Side-chain replacements in a minibinder against a pentatricopeptide repeat protein

The target was a pentatricopeptide repeat-containing protein from Mesangiospermae.

Target sequence: MKDKGVRPDIITYNILIGALCREGESRKAVKLLNEMLEMGLSPSHLTYNTLIDGFCGEGNLATALNTRTRMEREGKRANIVTYNVLIKGLCQKGKMEEANGLLNEMLEKGLVPNRITYDVIRDEMVERGFVPDIDGHLYGGV

Starting binder sequence: MSFIELMKAYLKMIDRNIKILREVIEELEEEDDDDDDEDNEERLRDARYYLEEYEHEKEEVEKMLEKEEKKEKKKKQ

The predicted pose of the binder on its target:
């Protein structure tokens, strides 16, 4: 990005961050995030949610959660998209207790889980061969 | 992967998130009839703000994509 002396804009960084995440190169994506900050560019909610999704896709859930903490420290409140991505990632790895913990955290922060949040969990349960109950409640209190 | 393909993949991610945000807004608007719930009004305002952020990014990426596709057509001629 610096080889031509051109300063990339936020959108170009977001596209490249997303590409690195899809290729499993989320550590390089974090380097681009740091470069954005050094250039005085302000990462958006899209920027952080893209990184979080990338870490979840790599199975690096600890780093995804740390990225959410960094996001909030930088003044970008985690939103319903952020939590849906994290909950999906936890469910995909069979970490249903931790997913339930994030649902409770949403309530504590005033983010009400909605139809979409529960659909994400239900879809992942079906993908893993679990059967949701008749009323859509999570099996095992997840 | 070409930059055009990267932009197209990015647009797919944006479209998924726009769908989520529109469904959140729709659900919140259904609850808005319950009175002066200040928490619901704040959630609705936040969801609309995030939707606008994603929609703006989509528009900018679509402009970039159109520009790059024209450049590739010129190079093939």
């Amino acid at each position: 990005m610096k080889d031509k002396g051109v300063r990339p804009d936020i959108i170009t960084y977001n596209i490249l961050i997303g590409a690195l995440c899809r290729e499993g190169e989320s550590r390089k994506a974090v380097k681009l995030l740091n470069e954005m900050l050094e250039m005085g560019l302000s990462p958006s909610h899209l920027t952080y949610n893209t990184l979080i999704d990338g870490f979840c896709g790599e199975g690096n859930l600890a780093t995804a959660l740390n990225t959410r903490t960094r996001m909030e420290r930088e003044g970008k409140r985690a939103n319903i998209v952020t939590y849906n991505v994290l909950i999906k990632g936890l469910c995909q790895k069979g970490k249903m207790e931790e997913a339930n913990g994030l649902l409770n955290e949403m309530l504590e922060k005033g983010l009400v889980p909605n139809r979409i949040t529960y659909d994400v969990i239900r879809d992942e349960m079906v993908e893993r061969g679990f059967v949701p109950d008749i009323d859509g409640h999570l099996y095992g209190g997840v | 992967m070409s930059f055009i393909e990267l932009m197209k993949a990015y647009l797919k991610m944006i479209d998924r998130n726009i769908k989520i945000l529109r469904e959140v807004i729709e659900e919140l608007e259904e609850e808005d009839d319950d009175d002066d719930d200040e928490d619901n009004e704040e959630r609705l305002r936040d969801a609309r703000y995030y939707l606008e952020e994603y929609e703006h990014e989509k528009e900018e990426v679509e402009k970039m994509l159109e520009k790059e596709e024209k450049k590739e057509k010129k190079k093939k001629q």

None of these binders was made or assayed, so every structure and outcome here is a computed prediction.

Round 1. With N17S introduced in the binder's first helix, predicted affinity for the target rose. Asn17 had only grazed target Val81, whereas Ser17 packed against it. Binder Met13 also gained contact with target Thr50, and binder Ile20 with target Asn84. The smaller side chain may have let the helix settle closer, and this variant became the parent for the next round.

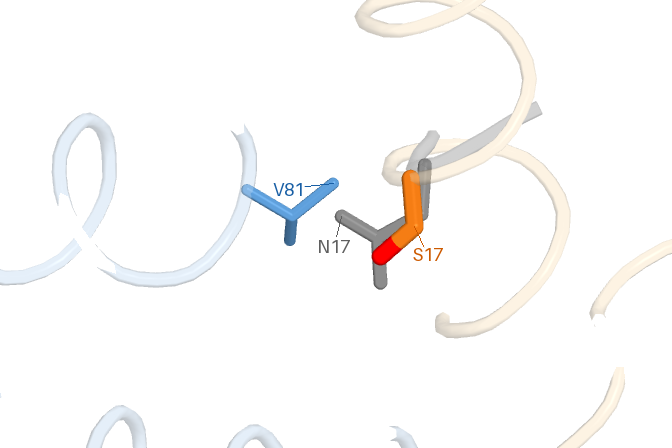
N17S beside target Val81, with the old side chain in gray, the new one in orange and the target in blue. Here and below, any dashes link polar atoms that lie close in one sampled model; the text goes by what most predictions agree on, which may be fewer bonds.

Round 2. All told, the E23V variant was predicted to bind more weakly than the parent. In the first helix, Glu23 had rested on target Ile116. Valine touched target Asn114 and Arg115 as well, and binder Glu26 gained a salt bridge to that arginine. These added contacts did not explain the decline, and Glu23 stayed.

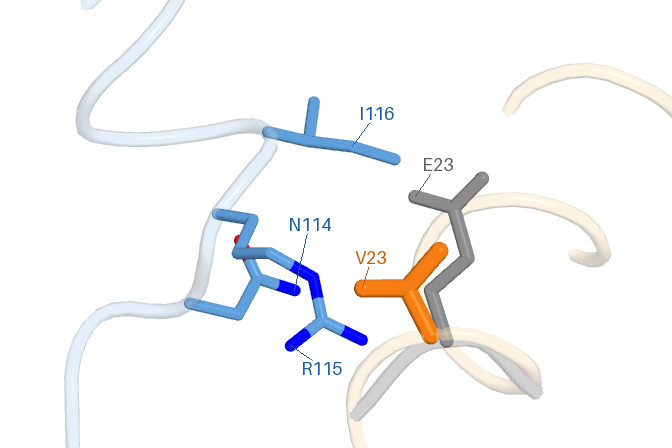
E23V with target Asn114, Arg115 and Ile116.

Round 3. Binding-wise, the variant with F3Y and Y10W in the first helix was predicted to be impaired. Tyr3 kept the phenylalanine's contact with target Ile15 but lost Thr12. Trp10 retained target Asn14 and Ile15 and added Gly18, Leu46 and Thr50, while binder Ile14 reached target Leu46. The larger side chains may have fitted less comfortably, but neither could be blamed alone. Both were dropped.

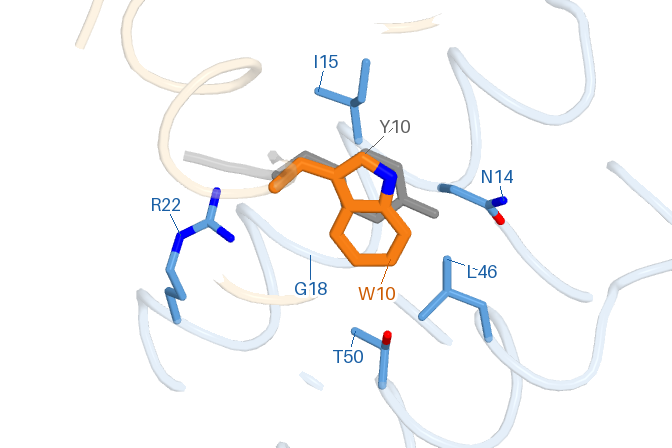
Y10W among target Asn14, Ile15, Gly18, Arg22, Leu46 and Thr50.

Round 4. The prediction for L6A was that it strengthened binding. Leu6, early in the first helix, had packed against target Ala19, whereas alanine only brushed target Ile15, Ala19 and Arg22. However, binder Met1 now lay against target Ala19 and made a backbone hydrogen bond to target Glu23, and binder Phe3 reached target Leu16. Trimming one side chain apparently made room for its neighbors. L6A joined N17S in the parent.

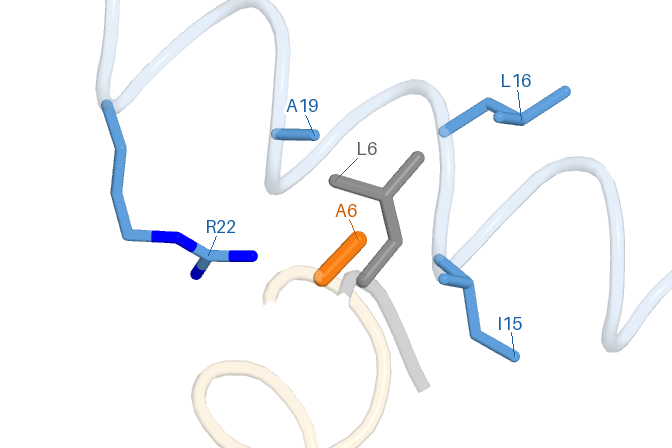
L6A facing target Ile15, Leu16, Ala19 and Arg22.

Round 5. For M13F, the computed binding call was essentially unchanged relative to the parent. Met13, midway along the first helix, had touched target Thr50. The phenyl ring also spread over target Leu46, Asn49, Asp53 and Val85, but covering more of this partly polar surface brought no clear benefit. Methionine was kept.

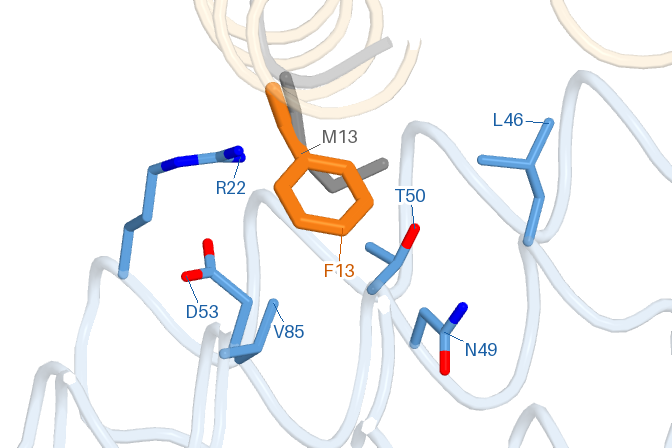
M13F with target Leu46, Asn49, Thr50, Asp53 and Val85.

Round 6. With A9G and K19E introduced in the first helix, predicted affinity held about steady. Binder Ala9 had leaned on target Arg22 and binder Lys19 on target Ile116, and both contacts became faint after replacement. Neither seemed essential, and the pair was not adopted.

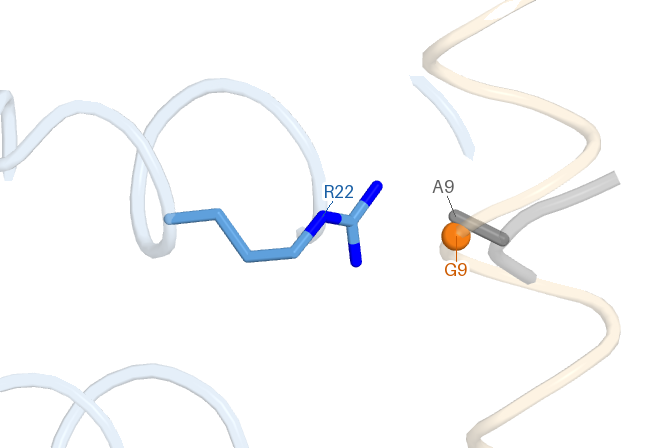
A9G next to target Arg22.

Round 7. All told, the I14H variant bound more weakly in the prediction. Ile14, in the first helix, had scarcely reached target Leu46. Histidine packed against that leucine, as did binder Glu53, while binder Tyr54 lost a hydrogen bond to target Asn79. Placing a polar ring against a hydrophobic side chain may have cost more than the contact repaid. The parent kept isoleucine.

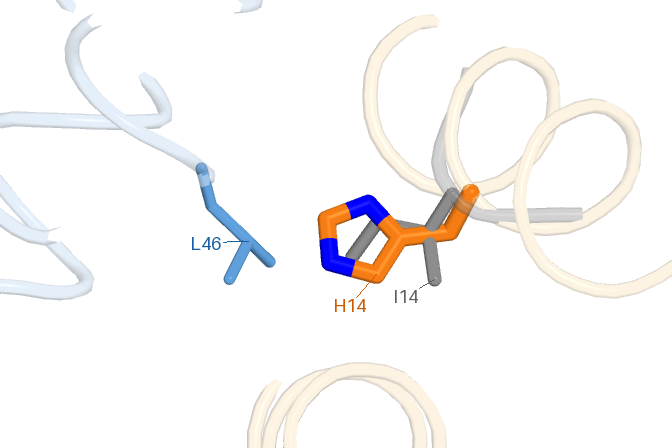
I14H next to target Leu46.

Round 8. Binding-wise, the Y54F variant was modelled as about unchanged. Tyr54, in the second helix, had sat against target Leu46 and Val81 and hydrogen-bonded to target Asn79. Phenylalanine, which lacks the hydroxyl, preserved the packing without the bond, suggesting that the bond added little. The parent stayed as it was.

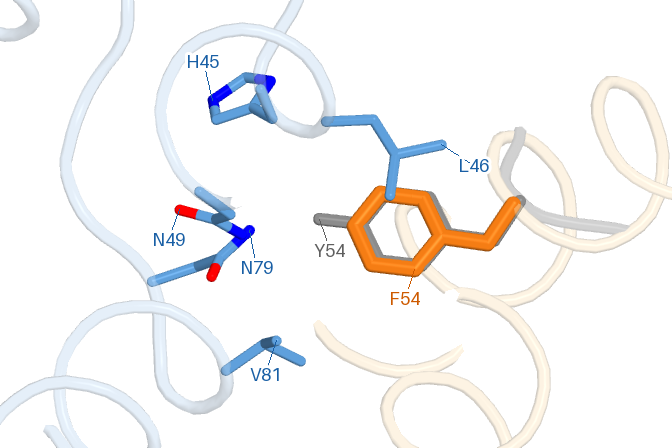
Y54F among target His45, Leu46, Asn49, Asn79 and Val81.

Round 9. The prediction for K19E combined with Y54F was that binding stayed much the same. Glu19 gave up the lysine's contact with target Ile116 and found no lasting partner. Phe54 again lost the bond to target Asn79, while touching His45 alongside Leu46 and Val81, and binder Ile20 gained target Val81. This rearrangement was not carried forward.

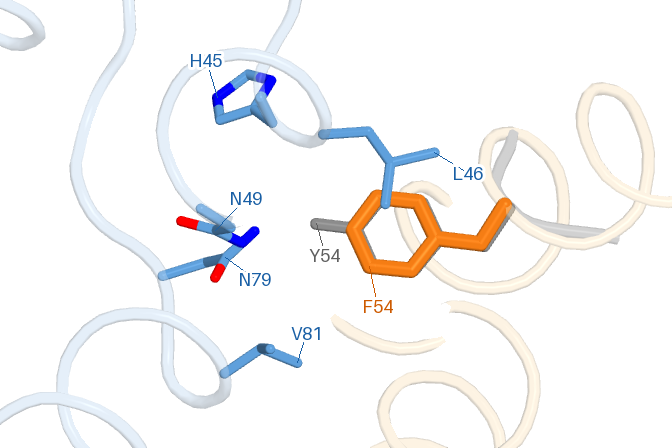
Y54F in the double variant, with target His45, Leu46, Asn49, Asn79 and Val81.

Round 10. For Y10A, the computed binding call was greatly weakened relative to the parent. Tyr10 had reached from the first helix to pack against target Asn14 and Ile15 and hydrogen-bond to the asparagine. Alanine merely skimmed Ile15. Binder Glu57 and Tyr54 also lost their bonds to target Asn14 and Asn79, respectively, and binder Lys19 left target Ile116. Such scattered losses suggested that the tyrosine helped seat the whole binder, and it was retained.

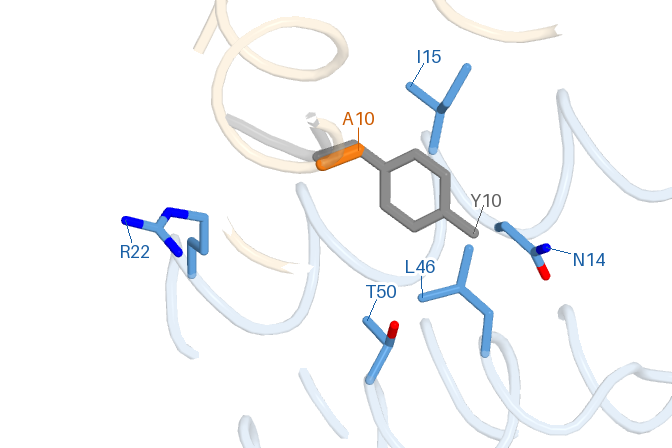
Y10A with target Asn14, Ile15, Arg22, Leu46 and Thr50.

Round 11. With Y10Q and E60M introduced, predicted affinity fell. Gln10 held on to target Ile15 but not Asn14. In the second helix, Met60 lay against target Ile11 as the glutamate had. Binder Met64 gained target Ile11, binder Ile14 gained target Leu46, and binder Tyr54 lost its bond to target Asn79. Given round 10, losing the tyrosine was a plausible cause, although the replacements were not separated. Neither was kept.

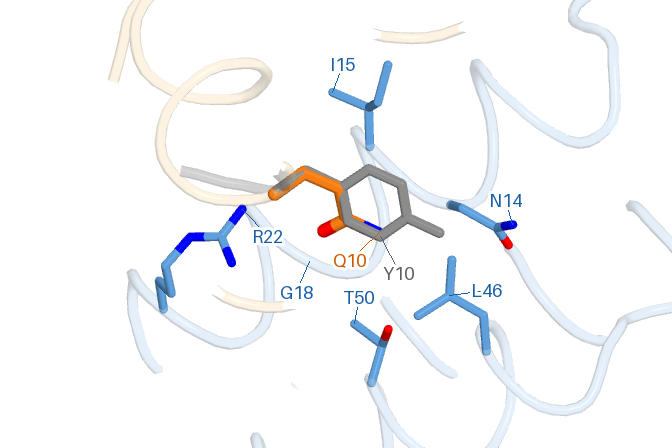
Y10Q among target Asn14, Ile15, Gly18, Arg22, Leu46 and Thr50.

Round 12. All told, the E57D variant was expected to bind more weakly. Glu57, in the second helix, had packed against target Ile11 and Leu46 and hydrogen-bonded to target Asn14. Aspartate kept only the Ile11 contact. It carries the same charge on a chain one methylene shorter, so reach was probably what mattered. Glutamate remained.

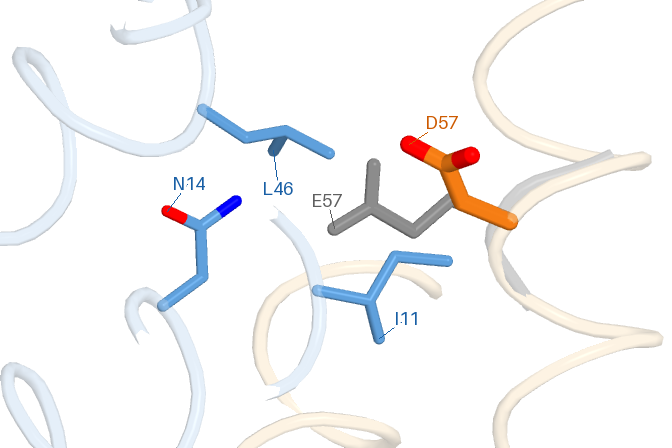
E57D with target Ile11, Asn14 and Leu46.

Round 13. Binding-wise, the variant with K19E alone was predicted to be essentially unchanged. This time glutamate rested against target Ile116, as lysine had. Tolerance of a charge reversal, in line with rounds 6 and 9, suggested that charge mattered little here. The parent kept Lys19.

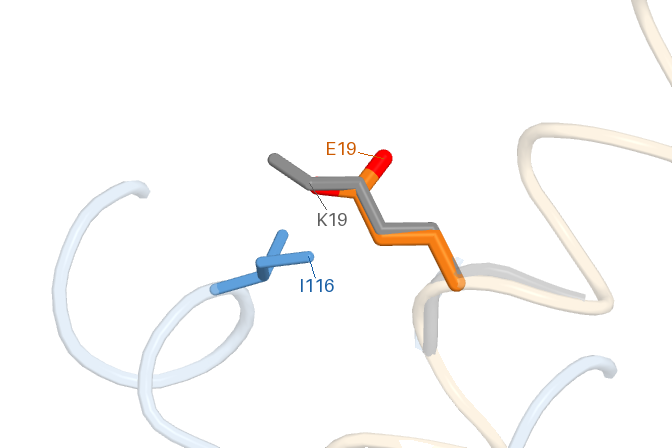
K19E beside target Ile116.

Round 14. The prediction for L21K was that it sharply weakened binding. Leu21, in the first helix, had packed against target Val81, whereas lysine made only glancing contact with target Asn79 and Val81. Binder Ser17, Lys19 and Ile20 came away from target Val81, Ile116 and Asn84, respectively. Binder Ile20 moved onto target Val81 and binder Asp46 formed a salt bridge with target Arg77, but these did not compensate. A charged group probably suited this hydrophobic spot poorly, and leucine stayed.

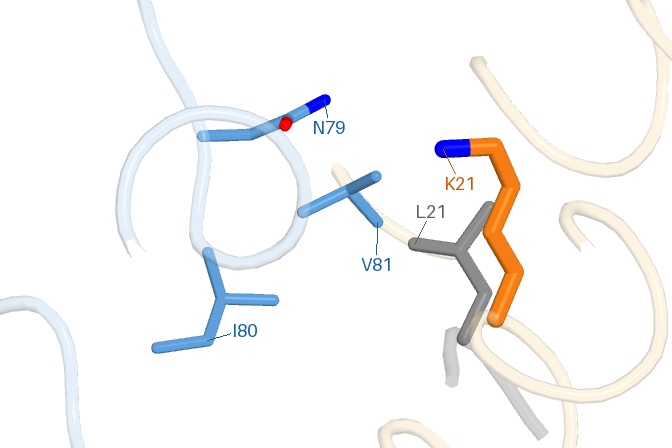
L21K facing target Asn79, Ile80 and Val81.

Round 15. For A9Q, the computed binding call was about level with the parent. Glutamine lay against target Arg22 just as alanine had, and its amide found no hydrogen-bond partner on the target. Together with the glycine of round 6, this suggested a permissive position. Ala9 was retained.

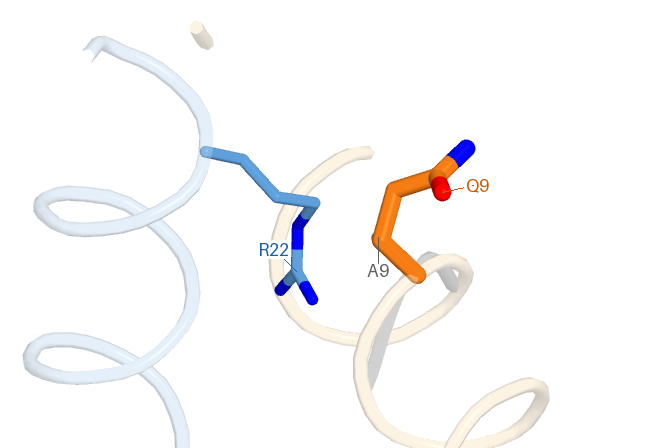
A9Q beside target Arg22.

Round 16. With I20V in the first helix and Y50F in the second, predicted affinity hardly moved. Ile20 had packed against target Ile80 and Asn84, with a backbone hydrogen bond to target Asn114, whereas valine touched target Val81 instead. Phe50 preserved the tyrosine's contacts with target His45 and Asn79, and binder Lys19 lost target Ile116. Neither replacement entered the parent.

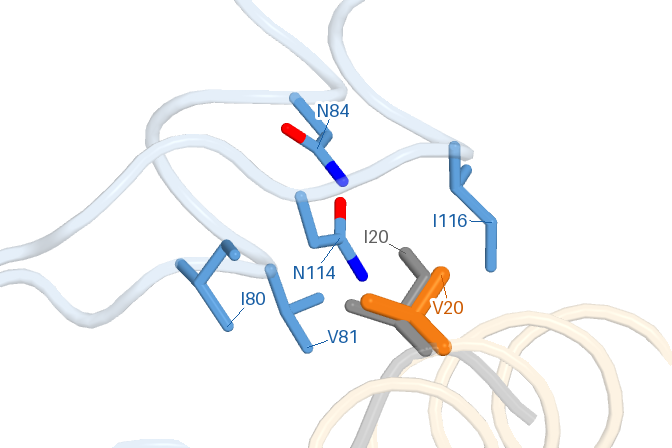
I20V among target Ile80, Val81, Asn84, Asn114 and Ile116.

Round 17. All told, the variant with I20Y and Y50N was predicted to bind more strongly. Tyr20 lost the backbone bond to target Asn114, but spanned target Ile80, Val81, Asn84 and Ile116 and hydrogen-bonded to Thr117 and the Ile80 backbone. Asn50 gave up target His45 but added a hydrogen bond to target Asn79. Binder Ile14 and Leu21 gained target Leu46 and Ile80, respectively, and binder Glu53 bonded to target His45. Meanwhile, binder Ser17 left target Val81, binder Lys19 left target Ile116, and binder Tyr54 lost its bond to target Asn79. A ring with a polar tip plausibly suited the mixed surface facing position 20, though neither replacement could be credited alone. Both entered the parent.

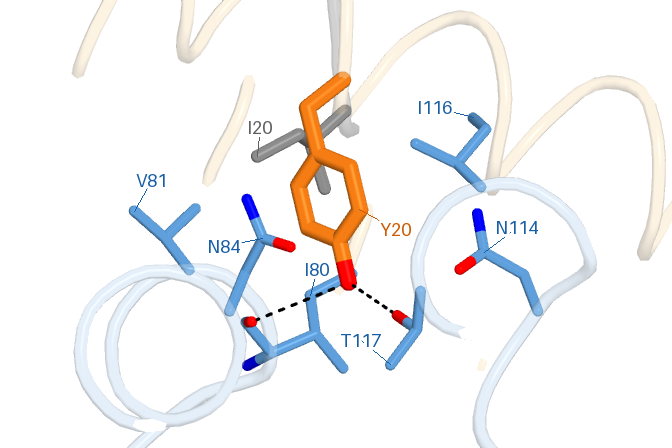
I20Y among target Ile80, Val81, Asn84, Asn114, Ile116 and Thr117.

Round 18. Binding-wise, the E42R variant was modelled as about unchanged. Glu42, in the second helix, had made no lasting contact with the target, and arginine only brushed target Lys109 and Gly110. The position seemed too peripheral for its charge to matter, and glutamate stayed.

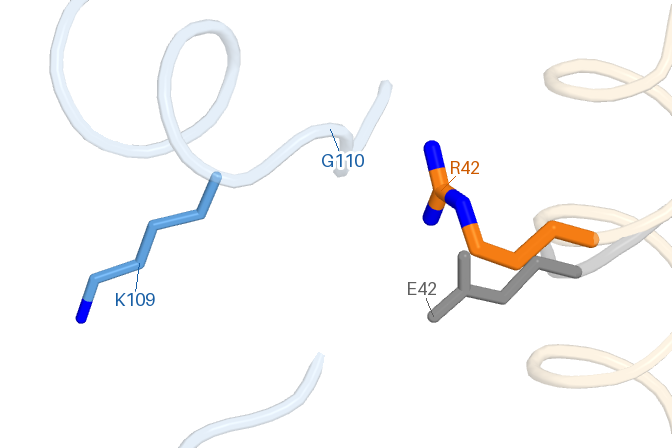
E42R near target Lys109 and Gly110.

Round 19. The prediction for M1G was that it left binding much as it was. Met1, in the binder's N-terminal loop, had touched target Ala19 and made a backbone hydrogen bond to target Glu23, and glycine maintained neither. Those contacts therefore seemed dispensable, and were unlikely to explain the earlier gain from L6A by themselves. M1G was not adopted.

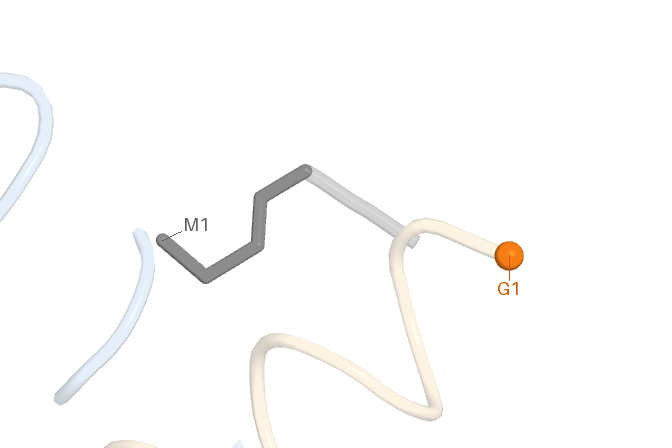
M1G, with the old binder laid onto the new pose and no target residue near enough to be drawn.

The best design was the one from round 17, carrying L6A, N17S, I20Y and Y50N. It was predicted to bind far better than the starting design, and its interface was modelled with confidence.

Final binder sequence: MSFIEAMKAYLKMIDRSIKYLREVIEELEEEDDDDDDEDNEERLRDARYNLEEYEHEKEEVEKMLEKEEKKEKKKKQ

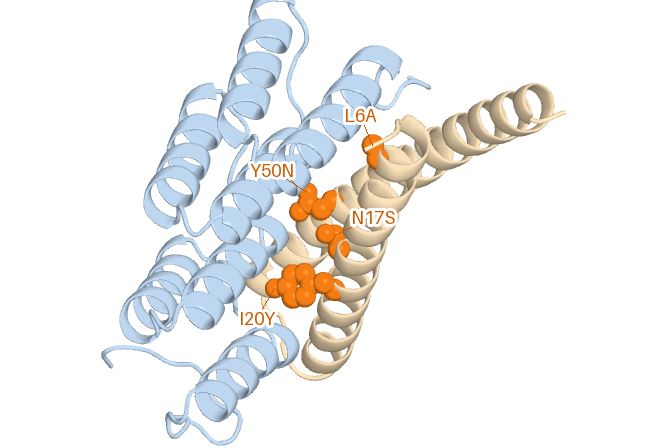
The final complex, with the target in pale blue, the binder in pale orange and the side chains changed by L6A, N17S, I20Y and Y50N as orange spheres.

The predictions favored a binder anchored by Tyr10 against target Asn14 and Ile15, and by hydrophobic Leu21 against target Ile80 and Val81, with Glu57 long enough to reach target Asn14 and Leu46. They preferred small side chains at binder positions 6 and 17. As a pair, they also favored Tyr20, packing and hydrogen-bonding between target Ile80 and Thr117, and Asn50, bonding to target Asn79. Binder positions 1, 9, 13, 19, 42 and 54 accepted the replacements tried without clear gain.

The changes to avoid, by these predictions, were above all stripping the ring from binder position 10 and putting lysine at 21, followed by histidine at 14, valine at 23 and aspartate at 57. Tryptophan and glutamine at 10 also fared worse, though each came with another replacement. Touching more of the target was not enough, and the predictions appeared to favor side chains whose size, reach and polarity matched the surface they faced.